# Side-chain changes in a minibinder against a NifU family protein

The starting design is a helical minibinder of 93 residues, directed at a NifU family protein from a Gemmatimonadaceae bacterium.

Target sequence: MKAFSRRAVRSEAAVAETIGEILVQLGPALRIGHCSLDVAEFVAATGLVTVRIQGECPDCDVSPATFLTAIEAHLKLRVPEVREVRLVS

Starting binder sequence: NRSARRAEIRFQIRTLRLTLKVLFEEVEDDEEADRILEILIDFVERMEGNDEIREALRREIERRVEEMRERDIERYNRARRAAERIFRLLGLQ

Predicted structure:
């Protein structure tokens, strides 16, 4: 019975920590080599994650929009609390 | 330029493969599958008019569904249903 699936509600801090762990793993999964990603902010009330990128984009040839879209897809995939992602550098 | 376009396409395909892996290999209930399908659809729609990406997606889905047939019938049936929804929603027939 699919209607009765349940997940525990997680605190803002726990979600932020999970997002940080996922971002560490994302580099190898997407083969990005010259930048690092971390959580600048997560706002539970809106589901907004601000991700800080340091260094160069994965390659100079990948647009910022494409990079943002991929990060957003992966975070939403793994973290149901995430609704929107923005990048800052 | 051609080099930048190829790099863009490769990156998007890697992103798709990760999403498909989760959908076909890790998801066990329909509600979670529906959420992941929405993420996949949104991702593909943001890849503006790229027939190469859509073709790569079609091939990858067909390959993963066939892999499930060799592993067990329940996963195969779930994978087939998910694939049919993706193809219908994205117009990949």
């Amino acid at each position: 019975m699919k209607a009765f699936s349940r997940r525990a509600v997680r605190s803002e801090a726990a979600v932020a920590e999970t997002i940080g762990e996922i971002l560490v793993q994302l580099g190898p999964a997407l083969r990005i080599g010259h930048c690092s990603l971390d959580v600048a902010e997560f706002v539970a009330a809106t589901g907004l994650v601000t991700v800080r990128i340091q260094g160069e984009c994965p390659d100079c040839d990948v647009s910022p929009a494409t990079f943002l879209t991929a990060i957003e897809a992966h975070l939403k995939l793994r973290v149901p609390e995430v609704r929107e992602v923005r990048l800052v550098s | 330029n051609r080099s930048a376009r190829r790099a863009e396409i490769r990156f998007q395909i890697r992103t798709l493969r990760l999403t498909l892996k989760v959908l076909f290999e890790e998801v066990e209930d329909d509600e979670e599958a529906d959420r992941i399908l929405e993420i996949l659809i949104d991702f593909v729609e943001r890849m503006e008019g790229n027939d190469e990406i859509r073709e790569a997606l079609r091939r990858e889905i067909e390959r993963r569904v066939e892999e499930m047939r060799e592993r067990d019938i329940e996963r195969y049936n779930r994978a087939r249903r998910a694939a049919e929804r993706i193809f219908r929603l994205l117009g990949l027939q």

The binder meets the target with its first two helices. In helix 1, F11 sits among largely nonpolar target side chains, flanked by hydrogen bonds from E8 and R14. In helix 2, I36, I39, F43 and R46 lie along the target helix spanning T69 to L77.

All structures and outcomes here are computed, not measured. Each trial alters the template, the best design so far, and is compared with it.

## 1. Positions 11, 35 and 46

The binder changes are F to L at position 11, R to V at 35 and R to P at 46. F11 contacts target L30, I32, V62, T66, F67 and A70, R35 grazes target K76 and P80, and R46 forms a salt bridge with target E72.

Following these changes, the target is predicted to be bound far less well, with no reliable pose. Leucine may underfill the aromatic ring's site, and proline may distort helix 2.

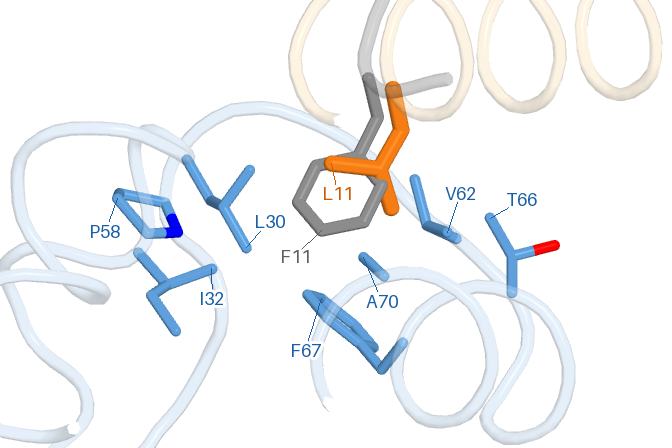
F to L at position 11 beside target L30, V62, F67 and A70, with the old side chain gray, the new one orange and target residues blue. Dashes in these pictures mark polar contacts in a single prediction; the text counts only contacts that most of the models share.

## 2. Positions 8, 39 and 75

This trial changes E to R at position 8, I to E at 39 and R to V at 75. E8 hydrogen-bonds to target S63 and T66, I39 rests against target A73 and K76, and R75 makes no lasting contact.

In this variant, the binder's predicted hold is weaker, and its placement is uncertain. Arginine cannot accept hydrogen bonds as glutamate does, and a charge at 39 may suit that nonpolar contact poorly.

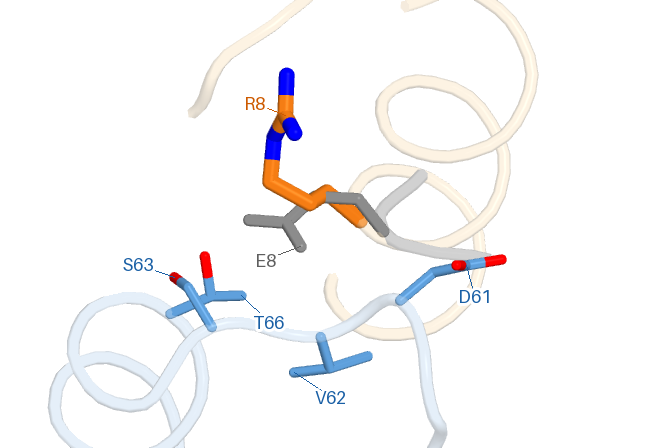
E to R at position 8, with target D61, V62, S63 and T66.

## 3. Positions 11 and 22

F to L at position 11 is paired with V to D at 22. F11 occupies the patch around target L30 and F67, and V22 touches target L77.

The variant is predicted to show much weaker binding than the template, and no dependable complex emerges. Either the missing ring or a carboxylate beside the target leucine could be responsible.

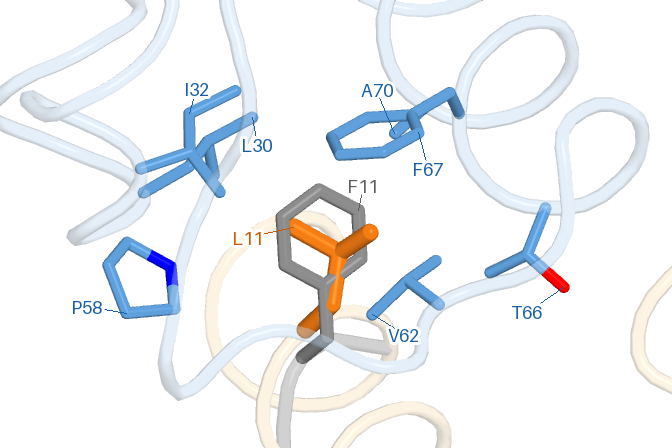
F to L at position 11, with target L30, I32, V62, F67 and A70.

## 4. Positions 4 and 35

The changes are A to R at position 4 and R to M at 35. A4 lies against target D61, while R35 brushes target K76 and P80.

The probable result is a loss of predicted affinity. Binder R4 still touches D61, without a salt bridge, and M35 only skims target R6. These small differences do not clearly explain the loss.

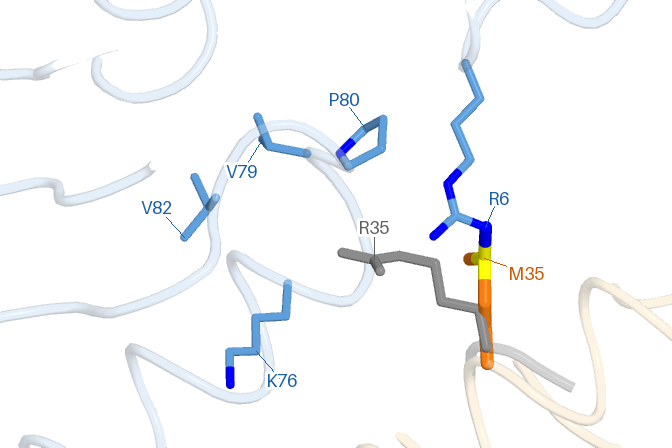
R to M at position 35, with target R6, K76 and P80.

## 5. Positions 14 and 26

This trial changes R to L at position 14 and E to S at 26. R14 hydrogen-bonds to the backbone of target L30, close to the like charge of target R31. E26, in a loop, grazes target R78.

For modelled binding, the pair is harmful and leaves the pose unresolved. Leucine removes the possible repulsion but also the hydrogen-bond donor, which may matter more; serine also gives up an acid near R78.

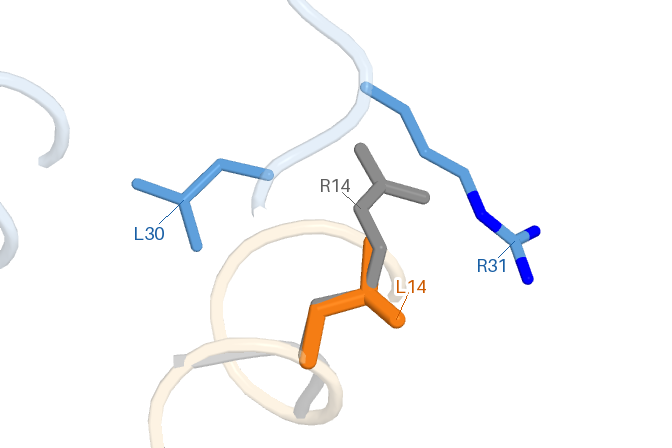
R to L at position 14, with target L30 and R31.

## 6. Positions 7 and 46

A to P at position 7 accompanies R to L at 46. A7 touches target D61, and R46 contacts target T69 and pairs with E72.

Following these changes, the target is expected to be bound far less well, and the binder has no trustworthy placement. Proline may disturb helix 1 just before E8 and F11, while leucine cannot form the salt bridge.

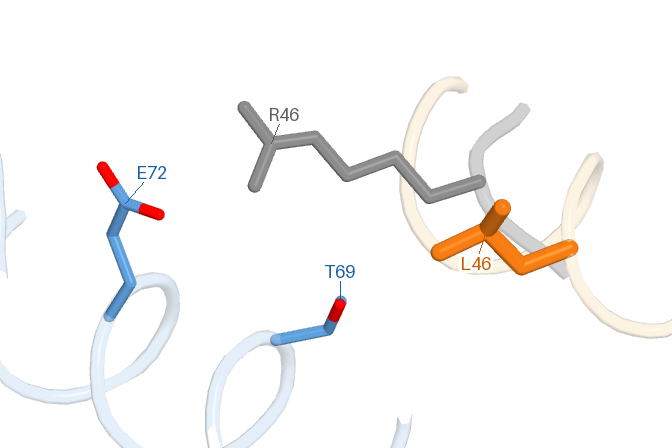
R to L at position 46, with target T69 and E72.

## 7. Positions 4 and 14

The changes are A to Y at position 4 and R to W at 14. A4 meets target D61, and R14 lies against target L30 and R31, bonding to the L30 backbone.

In this variant, the computed hold is weaker. Binder Y4 reaches target D61 and V62, and W14 spreads over target L26, A29, L30 and H74. However, the pose shifts, the backbone hydrogen bond disappears, and binder T15 leaves target A70. The rings may be displacing the helix.

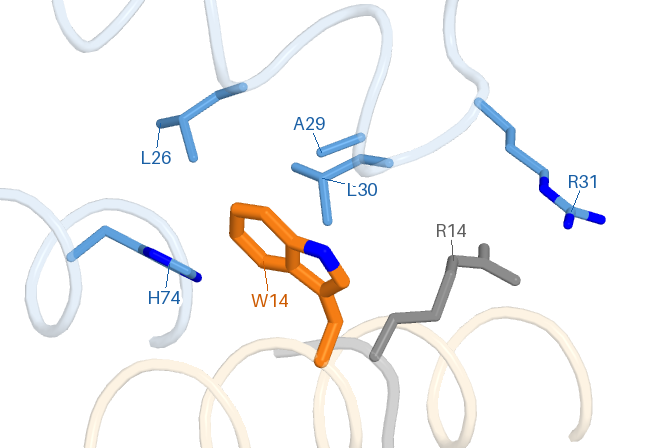
R to W at position 14, with target L26, A29, L30, R31 and H74.

## 8. Positions 15, 36 and 43

This trial changes T to V at position 15, I to K at 36 and F to W at 43. T15 contacts target A70, I36 target L77, and F43 target T69 and A73.

The variant is predicted to show stronger binding, and it becomes the template. V15 touches target L30 as well as A70, K36 keeps L77, and W43 covers A70 and A73. Binder T19 gains a hydrogen bond to target H74 and binder V22 reaches target R78, while F11 loses target I32 and R46 loses T69 and E72. Better nonpolar coverage around A70 is a plausible cause, though no change is isolated.

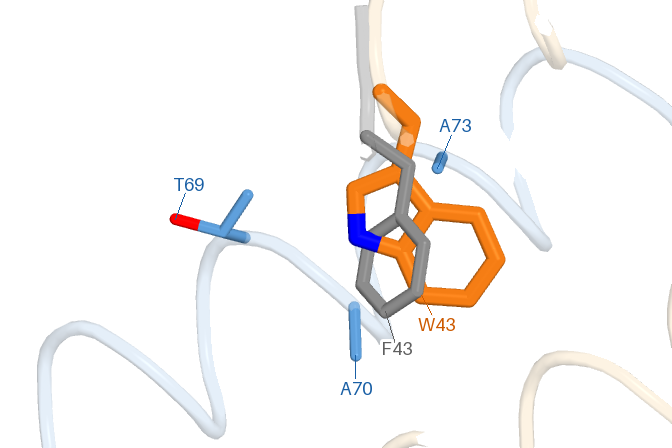
F to W at position 43, with target T69, A70 and A73.

## 9. Positions 18 and 22

L to P at position 18 is combined with V to A at 22. In helix 1, L18 touches target A29, and V22 touches target L77 and R78.

A gain in predicted affinity is likely, and both changes carry forward. P18 nestles against target L26 and H74, and A22 retains R78. Binder T19 and L23 settle against target H74 and L77 respectively, and the R46 salt bridge returns. Although proline often disrupts helices, these compact residues may allow a closer approach.

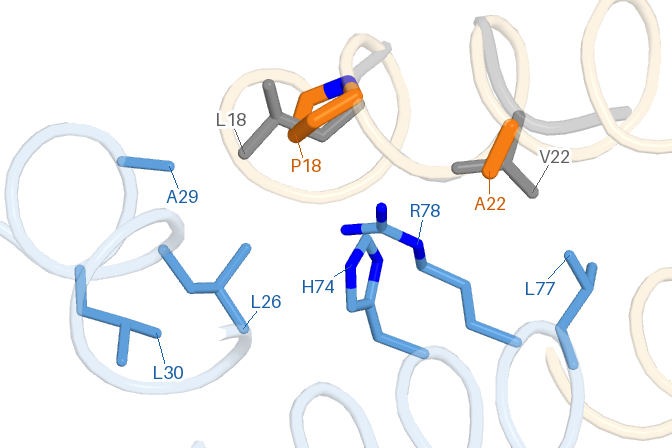
L to P at position 18 and V to A at 22, with target L26, A29, H74, L77 and R78.

## 10. Positions 50 and 73

The changes are N to P at position 50, in helix 3, and I to P at 73, in helix 4. Neither original residue contacts the target consistently.

For predicted binding, the pair is beneficial, and it enters the template. Neither proline makes a steady contact, but binder K36 gains a hydrogen bond to the target L77 backbone, and R46 loses its salt bridge. The effect is presumably indirect, and the contacts do not establish its cause.

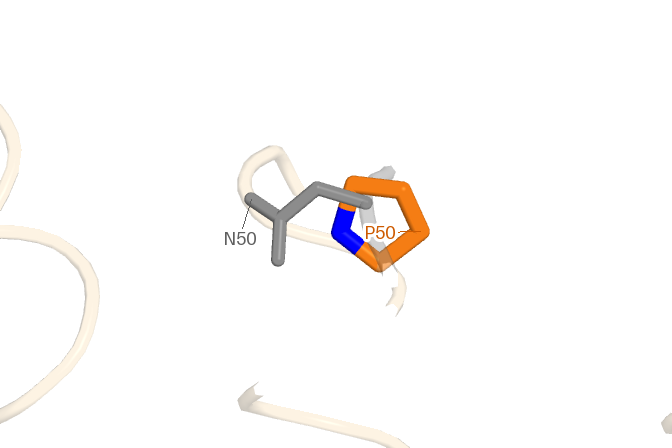
N to P at position 50, with no target residue close enough to draw.

## 11. Positions 26 and 32

This trial changes E to K at position 26 and E to G at 32. E26 now forms a salt bridge with target R78, and E32 brushes target P80.

Following these changes, the target is predicted to be bound less well. Neither new residue engages it. Binder P18 loses target H74, T19 loses L77, and K36 loses its backbone hydrogen bond. Charge reversal beside R78 probably contributes, and glycine may loosen helix 2.

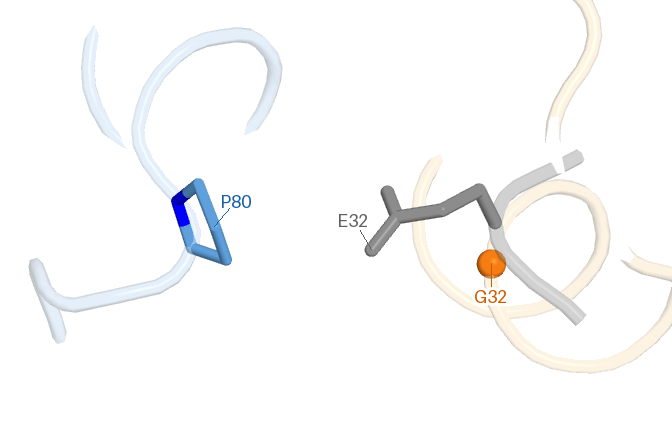
E to G at position 32, with target P80.

## 12. Positions 22 and 39

A to Q at position 22 accompanies I to Q at 39. A22 sits against target R78, and I39 against target A73, K76 and L77.

In this variant, the modelled hold is much weaker, with no credible pose. Long polar side chains may crowd the close fit at 22 and weaken the nonpolar contact at 39.

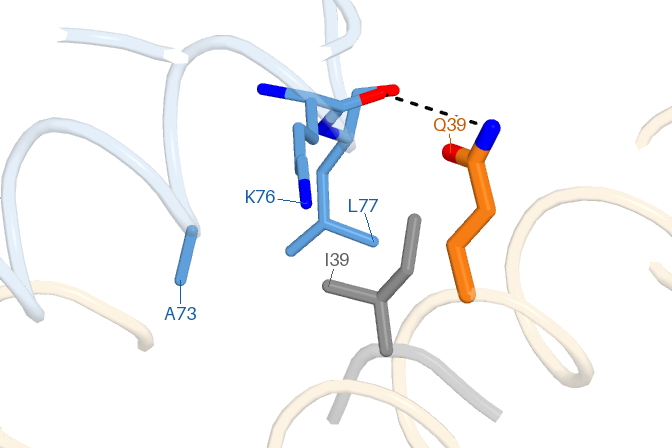
I to Q at position 39, with target A73, K76 and L77.

## 13. Positions 18 and 39

The changes are P to L at position 18, restoring the starting residue, and I to Q at 39. P18 contacts target L26 and H74, and I39 contacts target A73, K76 and L77.

The variant is expected to show weaker binding than the template. L18 lies on target A29 and L30, and Q39 only grazes K76 and L77. Binder V15 picks up L30, but R14, T19 and L23 lose contact with target A29, H74 and L77 respectively. Both helices appear less well seated.

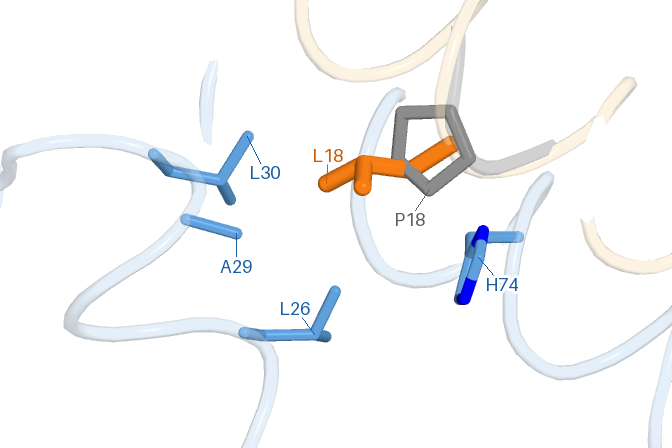
P to L at position 18, with target L26, A29, L30 and H74.

## 14. Positions 14, 39 and 46

This trial changes R to E at position 14, I to A at 39 and R to K at 46. R14 now bonds to the target A29 backbone beside R31, I39 spans target A73, K76 and L77, and R46 skims target T69.

Predicted affinity probably falls. E14 forms no salt bridge with R31, merely brushing it and A29. A39 keeps only L77, K46 rests on T69, and binder R10 comes near the like-charged R31. Binder P18 and T19 lose packing against target H74. The missing donor at 14 and reduced bulk at 39 may both contribute.

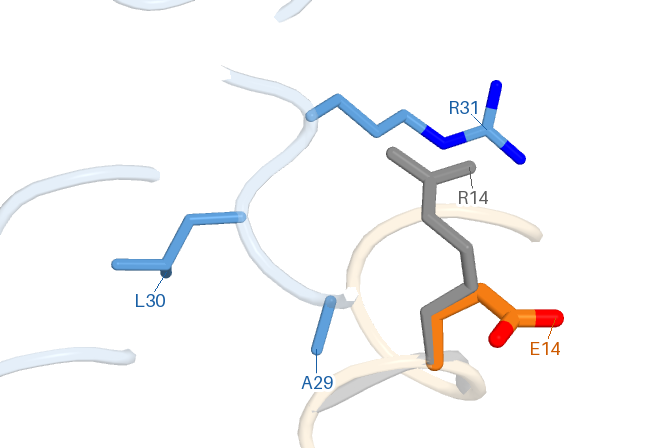
R to E at position 14, with target A29, L30 and R31.

## 15. Positions 19, 26 and 35

The changes are T to A at position 19, E to D at 26 and R to D at 35. T19 hydrogen-bonds to target H74, E26 pairs with target R78, and R35 now bonds to the backbone of target K76 and L77.

For computed binding, the set is very harmful. A19 only grazes H74 and L77, and neither aspartate holds a contact. Binder V15 gains a backbone hydrogen bond to H74, but P18, L23 and I39 each lose packing. Alanine lacks the hydroxyl, D26 is probably too short, and D35 cannot donate to backbone carbonyls.

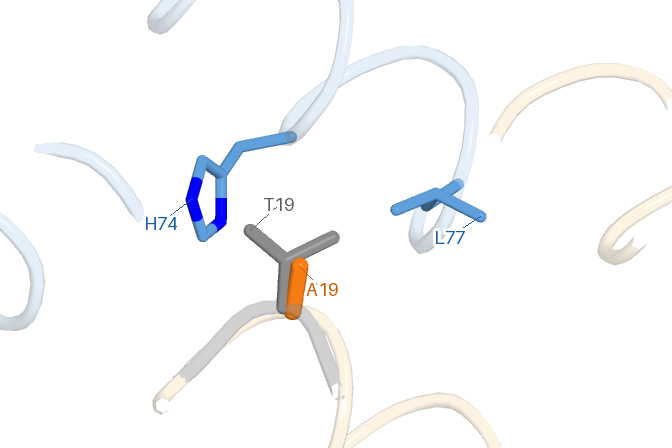
T to A at position 19, with target H74 and L77.

## 16. Positions 8 and 39

E to Q at position 8 is paired with I to T at 39. E8 hydrogen-bonds to target S63 and T66, and I39 contacts target A73, K76 and L77.

Following these changes, the target is predicted to be bound about as well, and the template stays. Q8 bonds to T66 and the backbone of target D61 and S63. T39 keeps the isoleucine's partners, although binder P18 loses target H74. Glutamine's similar reach and threonine's similar branching may explain the tolerance.

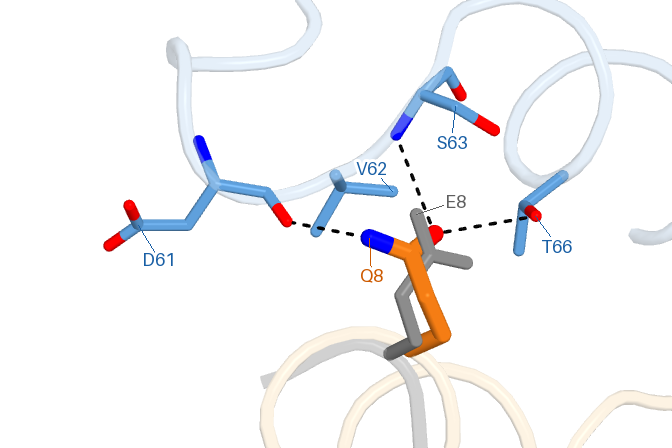
E to Q at position 8, with target D61, V62, S63 and T66.

## 17. Positions 47 and 63

This trial changes M to D at position 47, in a loop, and R to E at 63, in helix 3. Neither original residue has a lasting target contact.

In this variant, the predicted hold is much weaker. The new residues also stay off the target, yet binder E8 and R35 lose their bonds to the backbone of target S63 and K76 respectively, and R14 loses packing against target A29. The added acids may unsettle the binder's fold, but the contacts leave the cause open.

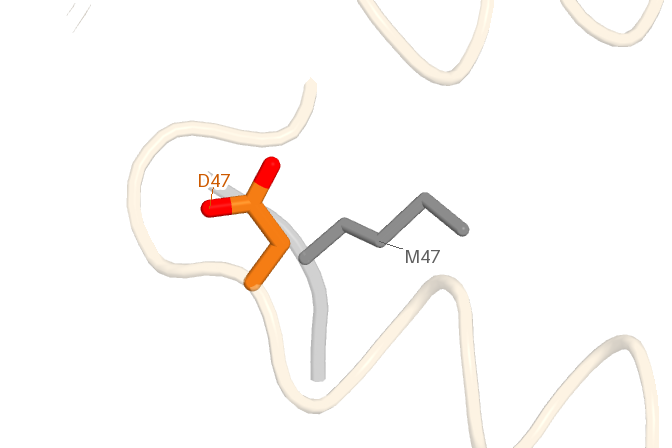
M to D at position 47, with no target residue near enough to draw.

## The best design and what the target favors

The best design comes from trial 10 and carries V15, P18, A22, K36, W43, P50 and P73. Its predicted binding is far better than that of the starting design, and its interface is modelled with confidence.

Final binder sequence: NRSARRAEIRFQIRVLRPTLKALFEEVEDDEEADRKLEILIDWVERMEGPDEIREALRREIERRVEEMRERDPERYNRARRAAERIFRLLGLQ

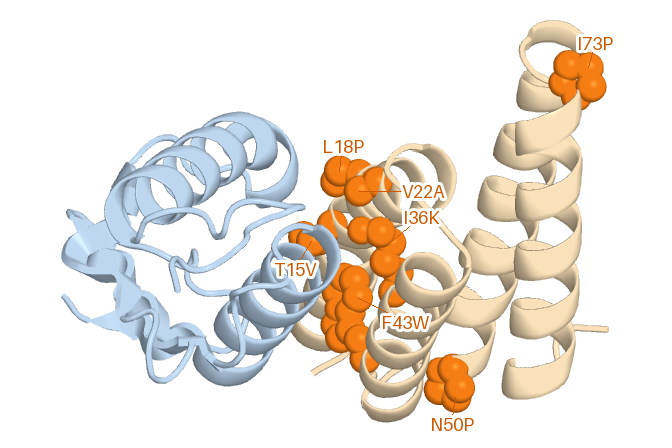
The final complex, with the target pale blue, the binder pale orange and side chains that differ from the start as orange spheres.

Because every trial combines changes, the preferences at single positions are inferences. The predictions favor a nonpolar center, with binder F11 against target L30, V62 and F67, and V15 and W43 over target A70. They favor compact residues at binder positions 18 and 22, and a branched isoleucine or threonine at 39, facing target A73, K76 and L77.

Around this center, they favor glutamate or glutamine at binder position 8 for target S63 and T66, threonine at 19 for target H74, and glutamate at 26 for target R78. The long donors R14, R35 and K36 suit the target backbone at A29, K76 and L77, whereas the R46 salt bridge appears dispensable.

The predictions argue against shrinking binder F11, replacing R14, placing aspartate or glutamine at 22, or introducing acids at 47 and 63 together. Proline depends on its location, appearing in improved designs at 18, 50 and 73 and in much poorer ones at 7 and 46.